User: What surface does this nanobody cover on the GIY-YIG domain of Aquifex aeolicus UvrABC system protein C?

Target: EKPGVYLFKKGNRPIYIGKAKNLKKRLLQHLKASEYDSKERAIISNSDNLEWIVTRNEYEALVLEIDLIQQYKPRYNV

Starting nanobody: QVQLVESGGGLVQAGGSLRLSCAASGFTSSIFLMAWFRRAPGKEREFVAAIVWSSGETFYTDSVKGRFTISRDHAKNTVSLQMNSLRPEDTAVYYCATLLDSGSFEYWGQGTRVTVSA

A model of the two together, with the target as the first chain:
Amino acid sequence: EKPGVYLFKKGNRPIYIGKAKNLKKRLLQHLKASEYDSKERAIISNSDNLEWIVTRNEYEALVLEIDLIQQYKPRYNV
Amino acid sequence: QVQLVESGGGLVQAGGSLRLSCAASGFTSSIFLMAWFRRAPGKEREFVAAIVWSSGETFYTDSVKGRFTISRDHAKNTVSLQMNSLRPEDTAVYYCATLLDSGSFEYWGQGTRVTVSA
């Protein structure tokens, strides 16, 4: 029920980074999409761990997401 | 420390069935979901199925939909995977994984081998 950023990771390397108003709800949306979308399925299958970072609000999540995407340039982020 | 122990693997002919189980212990927070993954020889790991612990909502990869059923037992902290109409391409080591309410998807079992012969 908390805002933040989530990282699908292979080892220590993030392969997809996203933000959400509700972290758990967003994860379930990814699982549902993976049932019929090959890119979503690849993200789930290639991940061996998930990290999430709770933030105080949606604004902090947005800023953090941008910073992390710029830093890691994850494979599945466009 | 979270511990996951898979069981139920074995050798079965195509068209047959197996039921896998994964017993979980050592949690410091509630289970959010549990999942099965598999790794076939020479291939990367593949997501198979997941179940949300509280609601029972399920998710399946396309290739197993209609053949595999994931279920949970709250009392035993156990997730099961009923595998029907098995095919040789289902041959793999099957791994159980858990995601806790704390948000870390940290733990994998040692795996249980499933071999489906033609």

Advisor: It covers a helical face and the neighbouring strand. All structures and binding effects here are computed predictions, not experimental findings.

With each chain numbered sequentially, binder Phe32 in CDR1 and Val52 and Phe59 in CDR2 surround target Leu28. Framework Phe37 and Phe47 cover target Ile44. In CDR3, Asp101 forms a salt bridge with target Lys24, while Leu99 and Phe105 rest on the strand at target Leu50.

User: Does Ser29Gly + Leu100Pro + Gly103Ser + Phe105Arg retain, exceed or fall short of the starting nanobody's binding?

Advisor: It is predicted to fall far short. Phe105 originally lies against target Asn49 and Leu50, but this design has no reliable pose, so the cause is unclear.

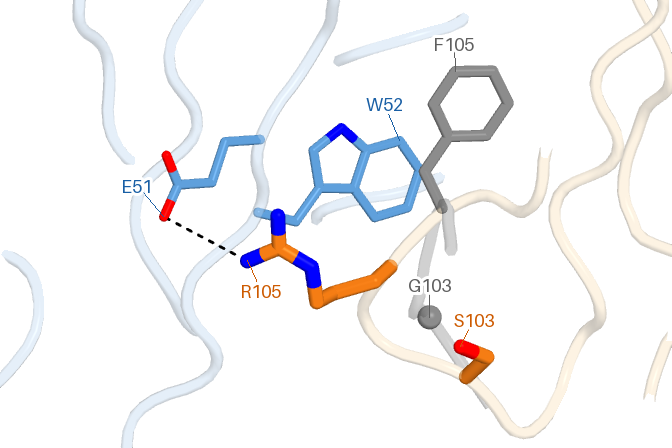
Phe105Arg and Gly103Ser near target Glu51 and Trp52, with the old binder overlaid on the new pose (old side chains gray, new orange, target blue). Only one of the repeated predictions is pictured each time, with dashes for its possible hydrogen bonds; some don't hold up in repeat predictions, and the text doesn't count them.

User: Is Val52Asp + Ser104Glu affinity-enhancing, affinity-reducing or affinity-neutral?

Advisor: Affinity-reducing in the prediction, with no dependable placement. Putting a charge where Val52 meets hydrophobic target Leu28 may be costly, though neither replacement is tested alone.

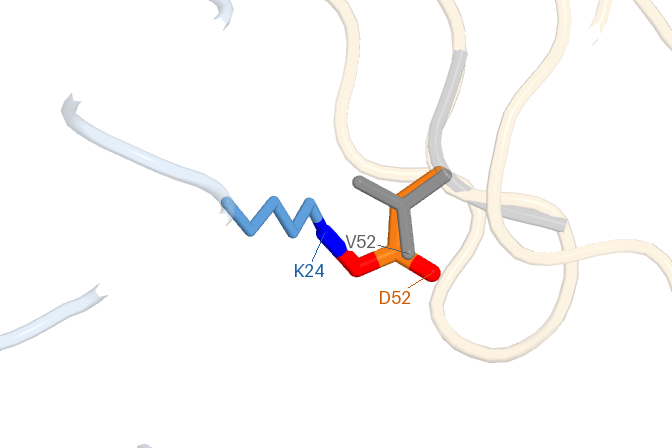
Val52Asp and target Lys24, with the old binder overlaid on the new pose.

User: Could Gly103Ser + Glu106Phe weaken the interaction?

Advisor: Unlikely; predicted binding strengthens, making this the running best. Ser103 gives up glycine's faint contacts. Glu106 has no steady partner, whereas Phe106 brushes target Leu27, Asp48 and Asn49, and binder Arg45 gains a salt bridge to that aspartate. Removing a negative charge nearby may help.

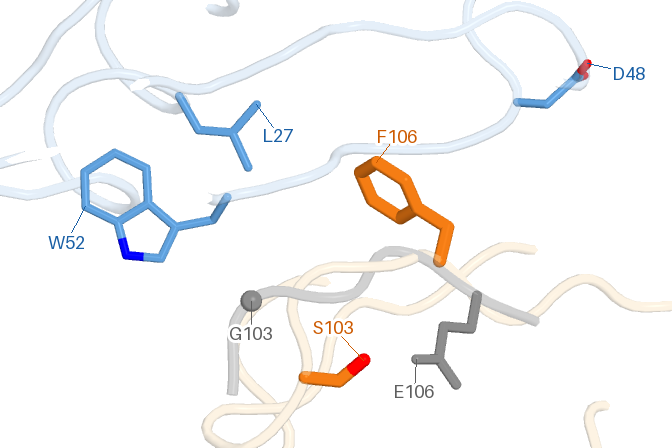
Glu106Phe and Gly103Ser with target Leu27, Asp48 and Trp52.

User: How does Ser29Gly + Leu99Val + Leu100Pro + Phe105Arg compare with the running best?

Advisor: It roughly retains the predicted binding and is not kept. Positions 99 and 100 lose only glancing contacts, and 29 has none. Arg105 sits more loosely against target Asn49, perhaps offset by binder Ser104 settling against target Leu50.

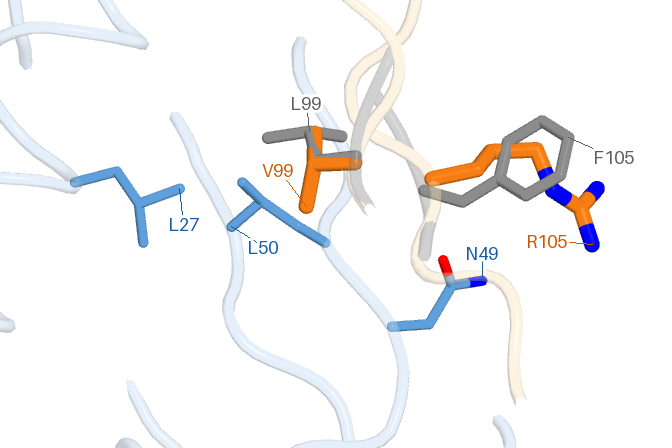
Phe105Arg and Leu99Val with target Leu27, Asn49 and Leu50.

User: How would you categorise Phe59Val?

Advisor: As strongly affinity-reducing in the model. The ring spans target Leu28, Leu31, Lys32 and Glu35, while valine reaches only Leu31 and Lys32. Binder Phe32 and Phe37 also lose packing, suggesting that the large side chain helps seat the whole face.

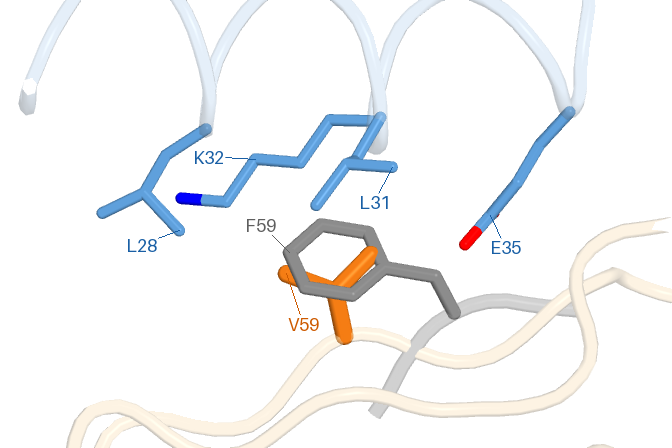
Phe59Val with target Leu28, Leu31, Lys32 and Glu35.

User: Could Asp101Lys + Ser104Ile weaken binding?

Advisor: Yes, it is predicted to. Ile104 trades serine's light contacts for packing against target Leu23 and Trp52. Lys101 keeps the backbone hydrogen bond to target Lys24 but loses the salt bridge, and the two positive charges may repel.

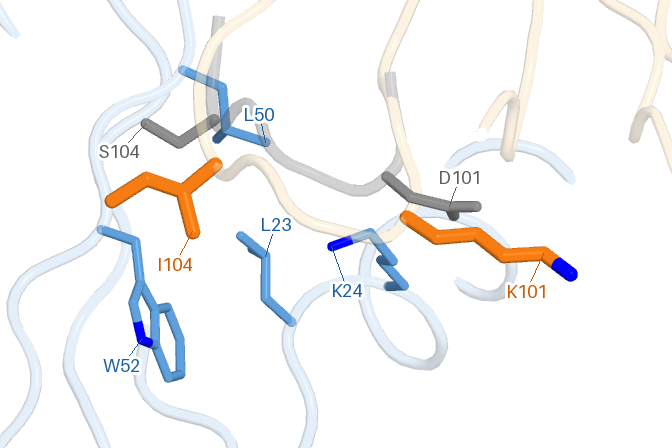
Ser104Ile and Asp101Lys with target Leu23, Lys24, Leu50 and Trp52.

User: Does Leu100Pro + Asp101Glu match, exceed or trail the running best?

Advisor: It about matches it in predicted binding and is not adopted. The longer acid preserves both the hydrogen bond and the salt bridge to target Lys24, and proline removes only a marginal contact.

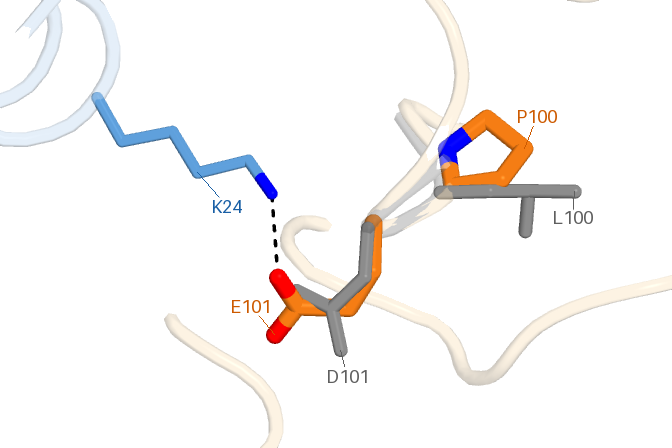
Asp101Glu and Leu100Pro with target Lys24.

User: Which category fits Ala50Ile + Thr58Tyr + Leu99Met + Phe105Lys?

Advisor: Affinity-reducing, by a large predicted margin. Ile50 presses closer to target Leu31, and Met99 reaches target Lys24, Leu27 and Trp52, while position 58 stays peripheral. However, Lys105 leaves target Asn49 and binder Phe37 leaves target Ile44. The added bulk may unseat the framework.

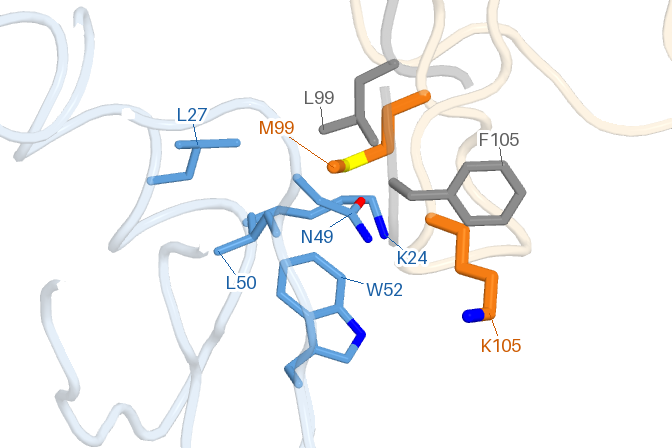
Leu99Met and Phe105Lys with target Lys24, Leu27, Asn49, Leu50 and Trp52.

User: Might Phe32Glu + Ser104Leu + Phe105Thr + Phe106Val loosen the interaction?

Advisor: Yes, predicted binding drops sharply, and no trustworthy pose emerges. Three aromatic rings disappear together. Placing an acid where Phe32 meets target Leu28 is one plausible cause.

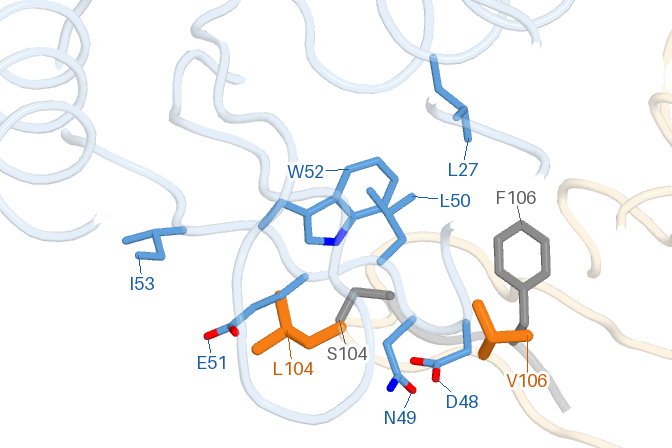
Ser104Leu and Phe106Val with target Leu27 and Asp48 through Ile53.

User: Where does Phe32Gln + Ser104Tyr stand against the running best?

Advisor: Far short in predicted binding, with its placement uncertain. Polar glutamine may substitute poorly for the ring against target Lys24 and Leu28, or tyrosine may crowd the strand that Ser104 only skims.

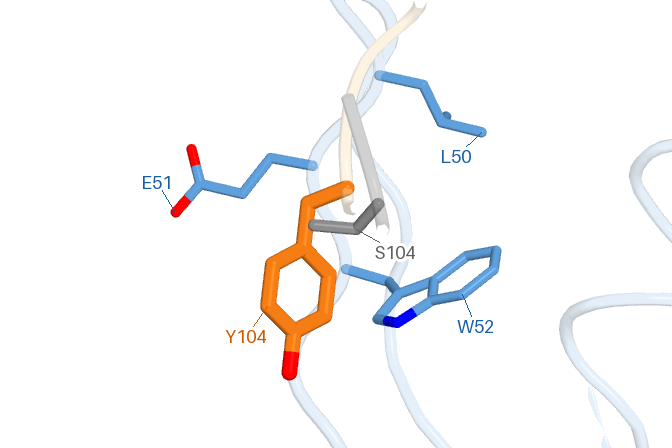
Ser104Tyr with target Leu50, Glu51 and Trp52.

User: Is Phe32Trp + Asp101Glu enhancing, reducing or neutral for affinity?

Advisor: Reducing, by prediction. Trp32 adds target Leu27 to phenylalanine's contacts, and Glu101 keeps the salt bridge to target Lys24 without the backbone hydrogen bond. Binder Trp108 loses its hydrogen bond to target Asp48. Since Glu101 is tolerated earlier, the larger ring is the likelier cause.

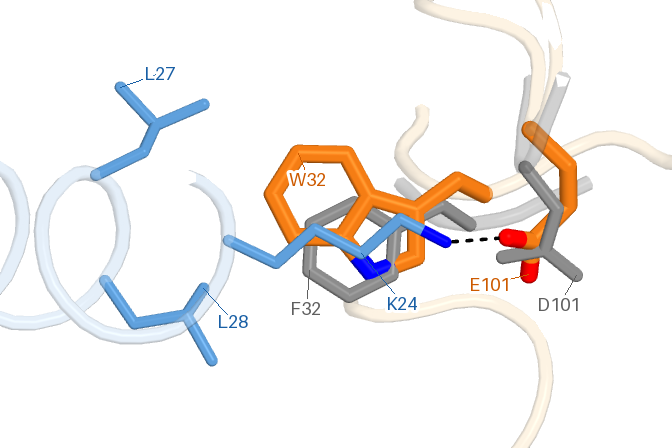
Phe32Trp and Asp101Glu with target Lys24, Leu27 and Leu28.

User: Could Ser55Asn + Ser102Asp weaken the interaction?

Advisor: Unlikely; predicted binding stays similar, and the running best stands. Before and after, position 55 has no steady partner and 102 only grazes target Lys24.

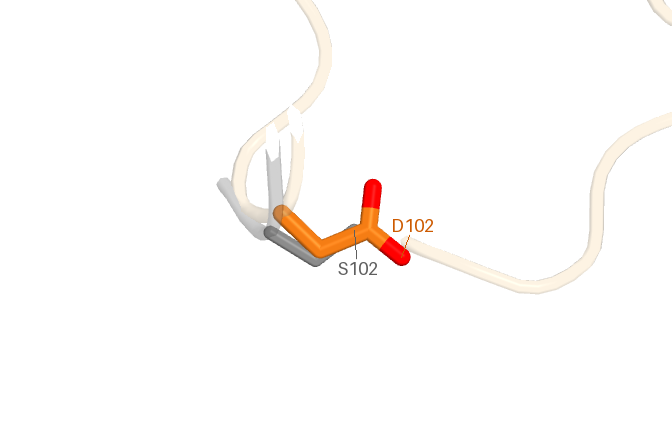
The Ser102Asp replacement in close-up.

User: Does Ser29Gly + Leu100Pro + Asp101Glu + Phe105Arg retain, exceed or fall short of the running best's binding?

Advisor: It exceeds it in the prediction and becomes the running best. Glu101 keeps the backbone hydrogen bond to target Lys24 but loses the salt bridge, while binder Leu99 gains packing and Ser103 a backbone hydrogen bond with that lysine. Gly29, Pro100 and Arg105 touch little or nothing. Leu100Pro + Asp101Glu alone is neutral, so Gly29, Arg105 or both appear to contribute, perhaps through loop shape.

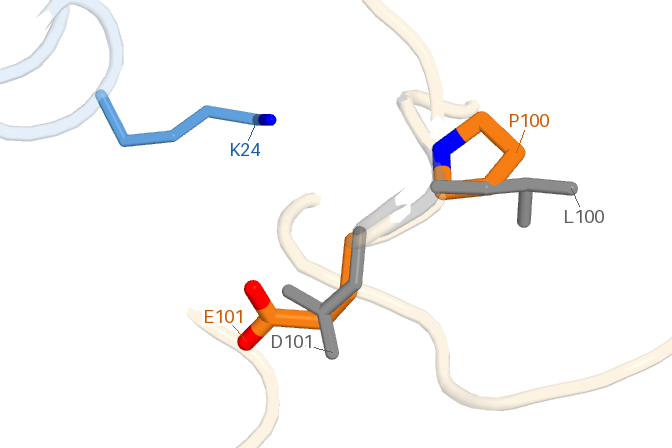
Asp101Glu and Leu100Pro with target Lys24.

User: How would you categorise Phe32Ala + Leu99Gln?

Advisor: As strongly affinity-reducing in the model, with no reliable pose. Both original side chains lie against target Lys24, and Phe32 also covers target Leu28, so lost hydrophobic packing is a reasonable inference.

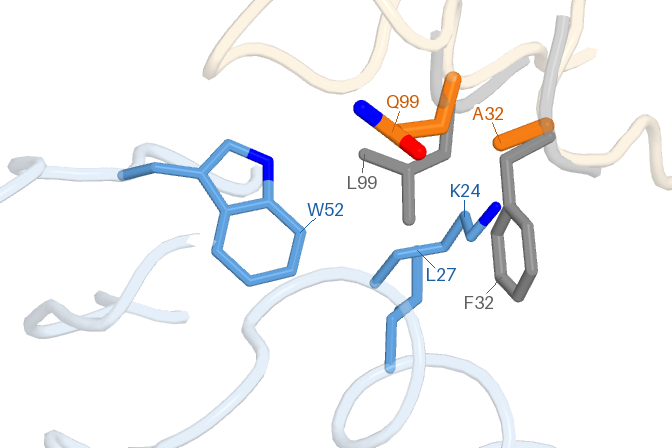
Phe32Ala and Leu99Gln with target Lys24, Leu27 and Trp52, the old binder overlaid on the new pose.

User: Could Pro100Leu weaken binding?

Advisor: Unlikely; it is predicted to strengthen it slightly, and the restored leucine joins the running best. Either residue only brushes target Lys24, so the contacts do not explain the gain.

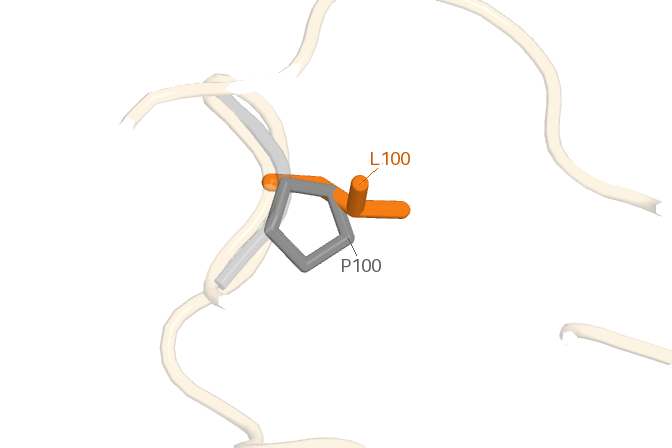
The Pro100Leu replacement in close-up.

User: Does Ser55Asp + Glu101Asp + Arg105Tyr + Phe106Trp match, exceed or trail the running best?

Advisor: It trails far behind in predicted binding. Asp101 regains the salt bridge to target Lys24, Tyr105 meets target Asn49, and Asp55 has no steady partner. But Trp106 loses phenylalanine's backbone hydrogen bond to target Asn49 and its packing against target Leu50, while binder Leu99 and Ser103 lose their hold on the lysine. CDR3 may fit less well overall.

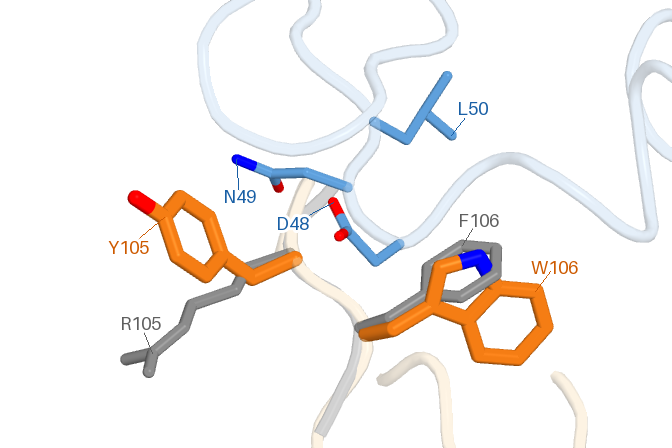
Phe106Trp and Arg105Tyr with target Asp48, Asn49 and Leu50.

User: Which category fits Leu99Arg + Glu101Asp + Ser103Thr + Phe106Tyr?

Advisor: Affinity-reducing, with a large computed loss. Tyr106 preserves the strand contacts, but Arg99 moves from target Lys24 to Leu50 and Trp52. Positions 101 and 103 lose their backbone hydrogen bonds to that lysine, and the new Asp101 salt bridge apparently cannot compensate.

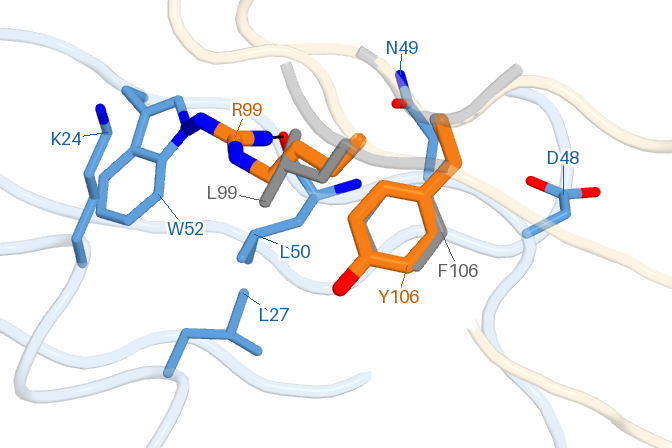
Phe106Tyr and Leu99Arg with target Lys24, Asn49, Leu50 and Trp52.

User: Could Leu100Gln weaken the interaction?

Advisor: Yes, greatly, according to the prediction. Glutamine itself loses only a faint contact with target Lys24, but binder Leu99 and Glu101 also lose their packing and hydrogen bond there. With leucine and proline both tolerated, a nonpolar residue may help organise the loop.

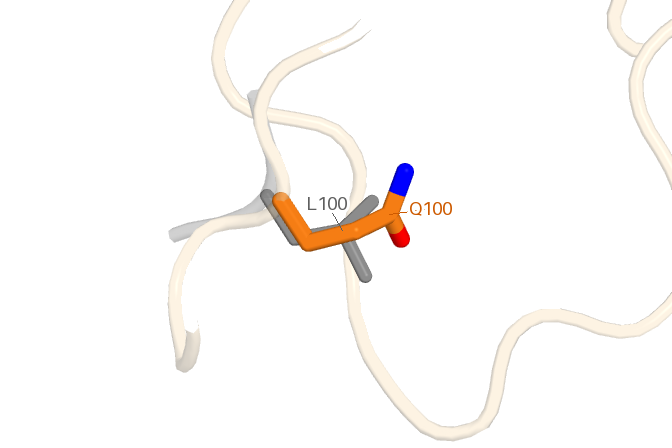
The Leu100Gln replacement in close-up.

User: Which design is best overall, and what does this target want?

Advisor: The best carries Ser29Gly + Asp101Glu + Gly103Ser + Phe105Arg + Glu106Phe. It is predicted to bind far better than the start, with a confidently modelled interface.

Final nanobody: QVQLVESGGGLVQAGGSLRLSCAASGFTGSIFLMAWFRRAPGKEREFVAAIVWSSGETFYTDSVKGRFTISRDHAKNTVSLQMNSLRPEDTAVYYCATLLESSSRFYWGQGTRVTVSA

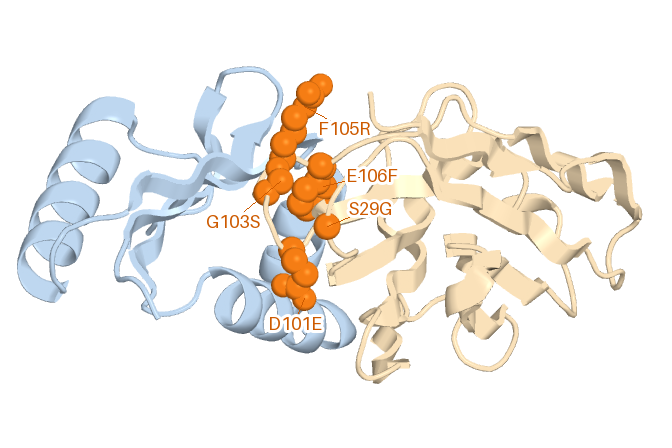
The final complex, with the target pale blue, the binder pale orange and side chains that differ from the start as orange spheres.

The predictions favor hydrophobic cover over target Leu28, Leu31 and Ile44, supplied by binder Phe32, Leu33, Phe37, Phe47, Val52 and Phe59, with the clearest evidence for Phe59. Around it, binder Tyr60 and Lys65 make polar contacts with target Glu35, and binder Arg45 and Trp108 hydrogen-bond to the target backbone.

In CDR3, they favor leucines at 99 and 100, backbone hydrogen bonds from Glu101 and Ser103 to target Lys24, and Ser104 and Phe106 along the strand at target Leu50. A salt bridge to the lysine appears dispensable.

They disfavor valine at binder position 59 and glutamine at 100. Less certainly, because these replacements come in groups, they disfavor changing Phe32, putting an acid at 52 or lysine at 101, and enlarging 104. Extra local contacts seem to offer little when the existing framework and loop contacts are lost in exchange.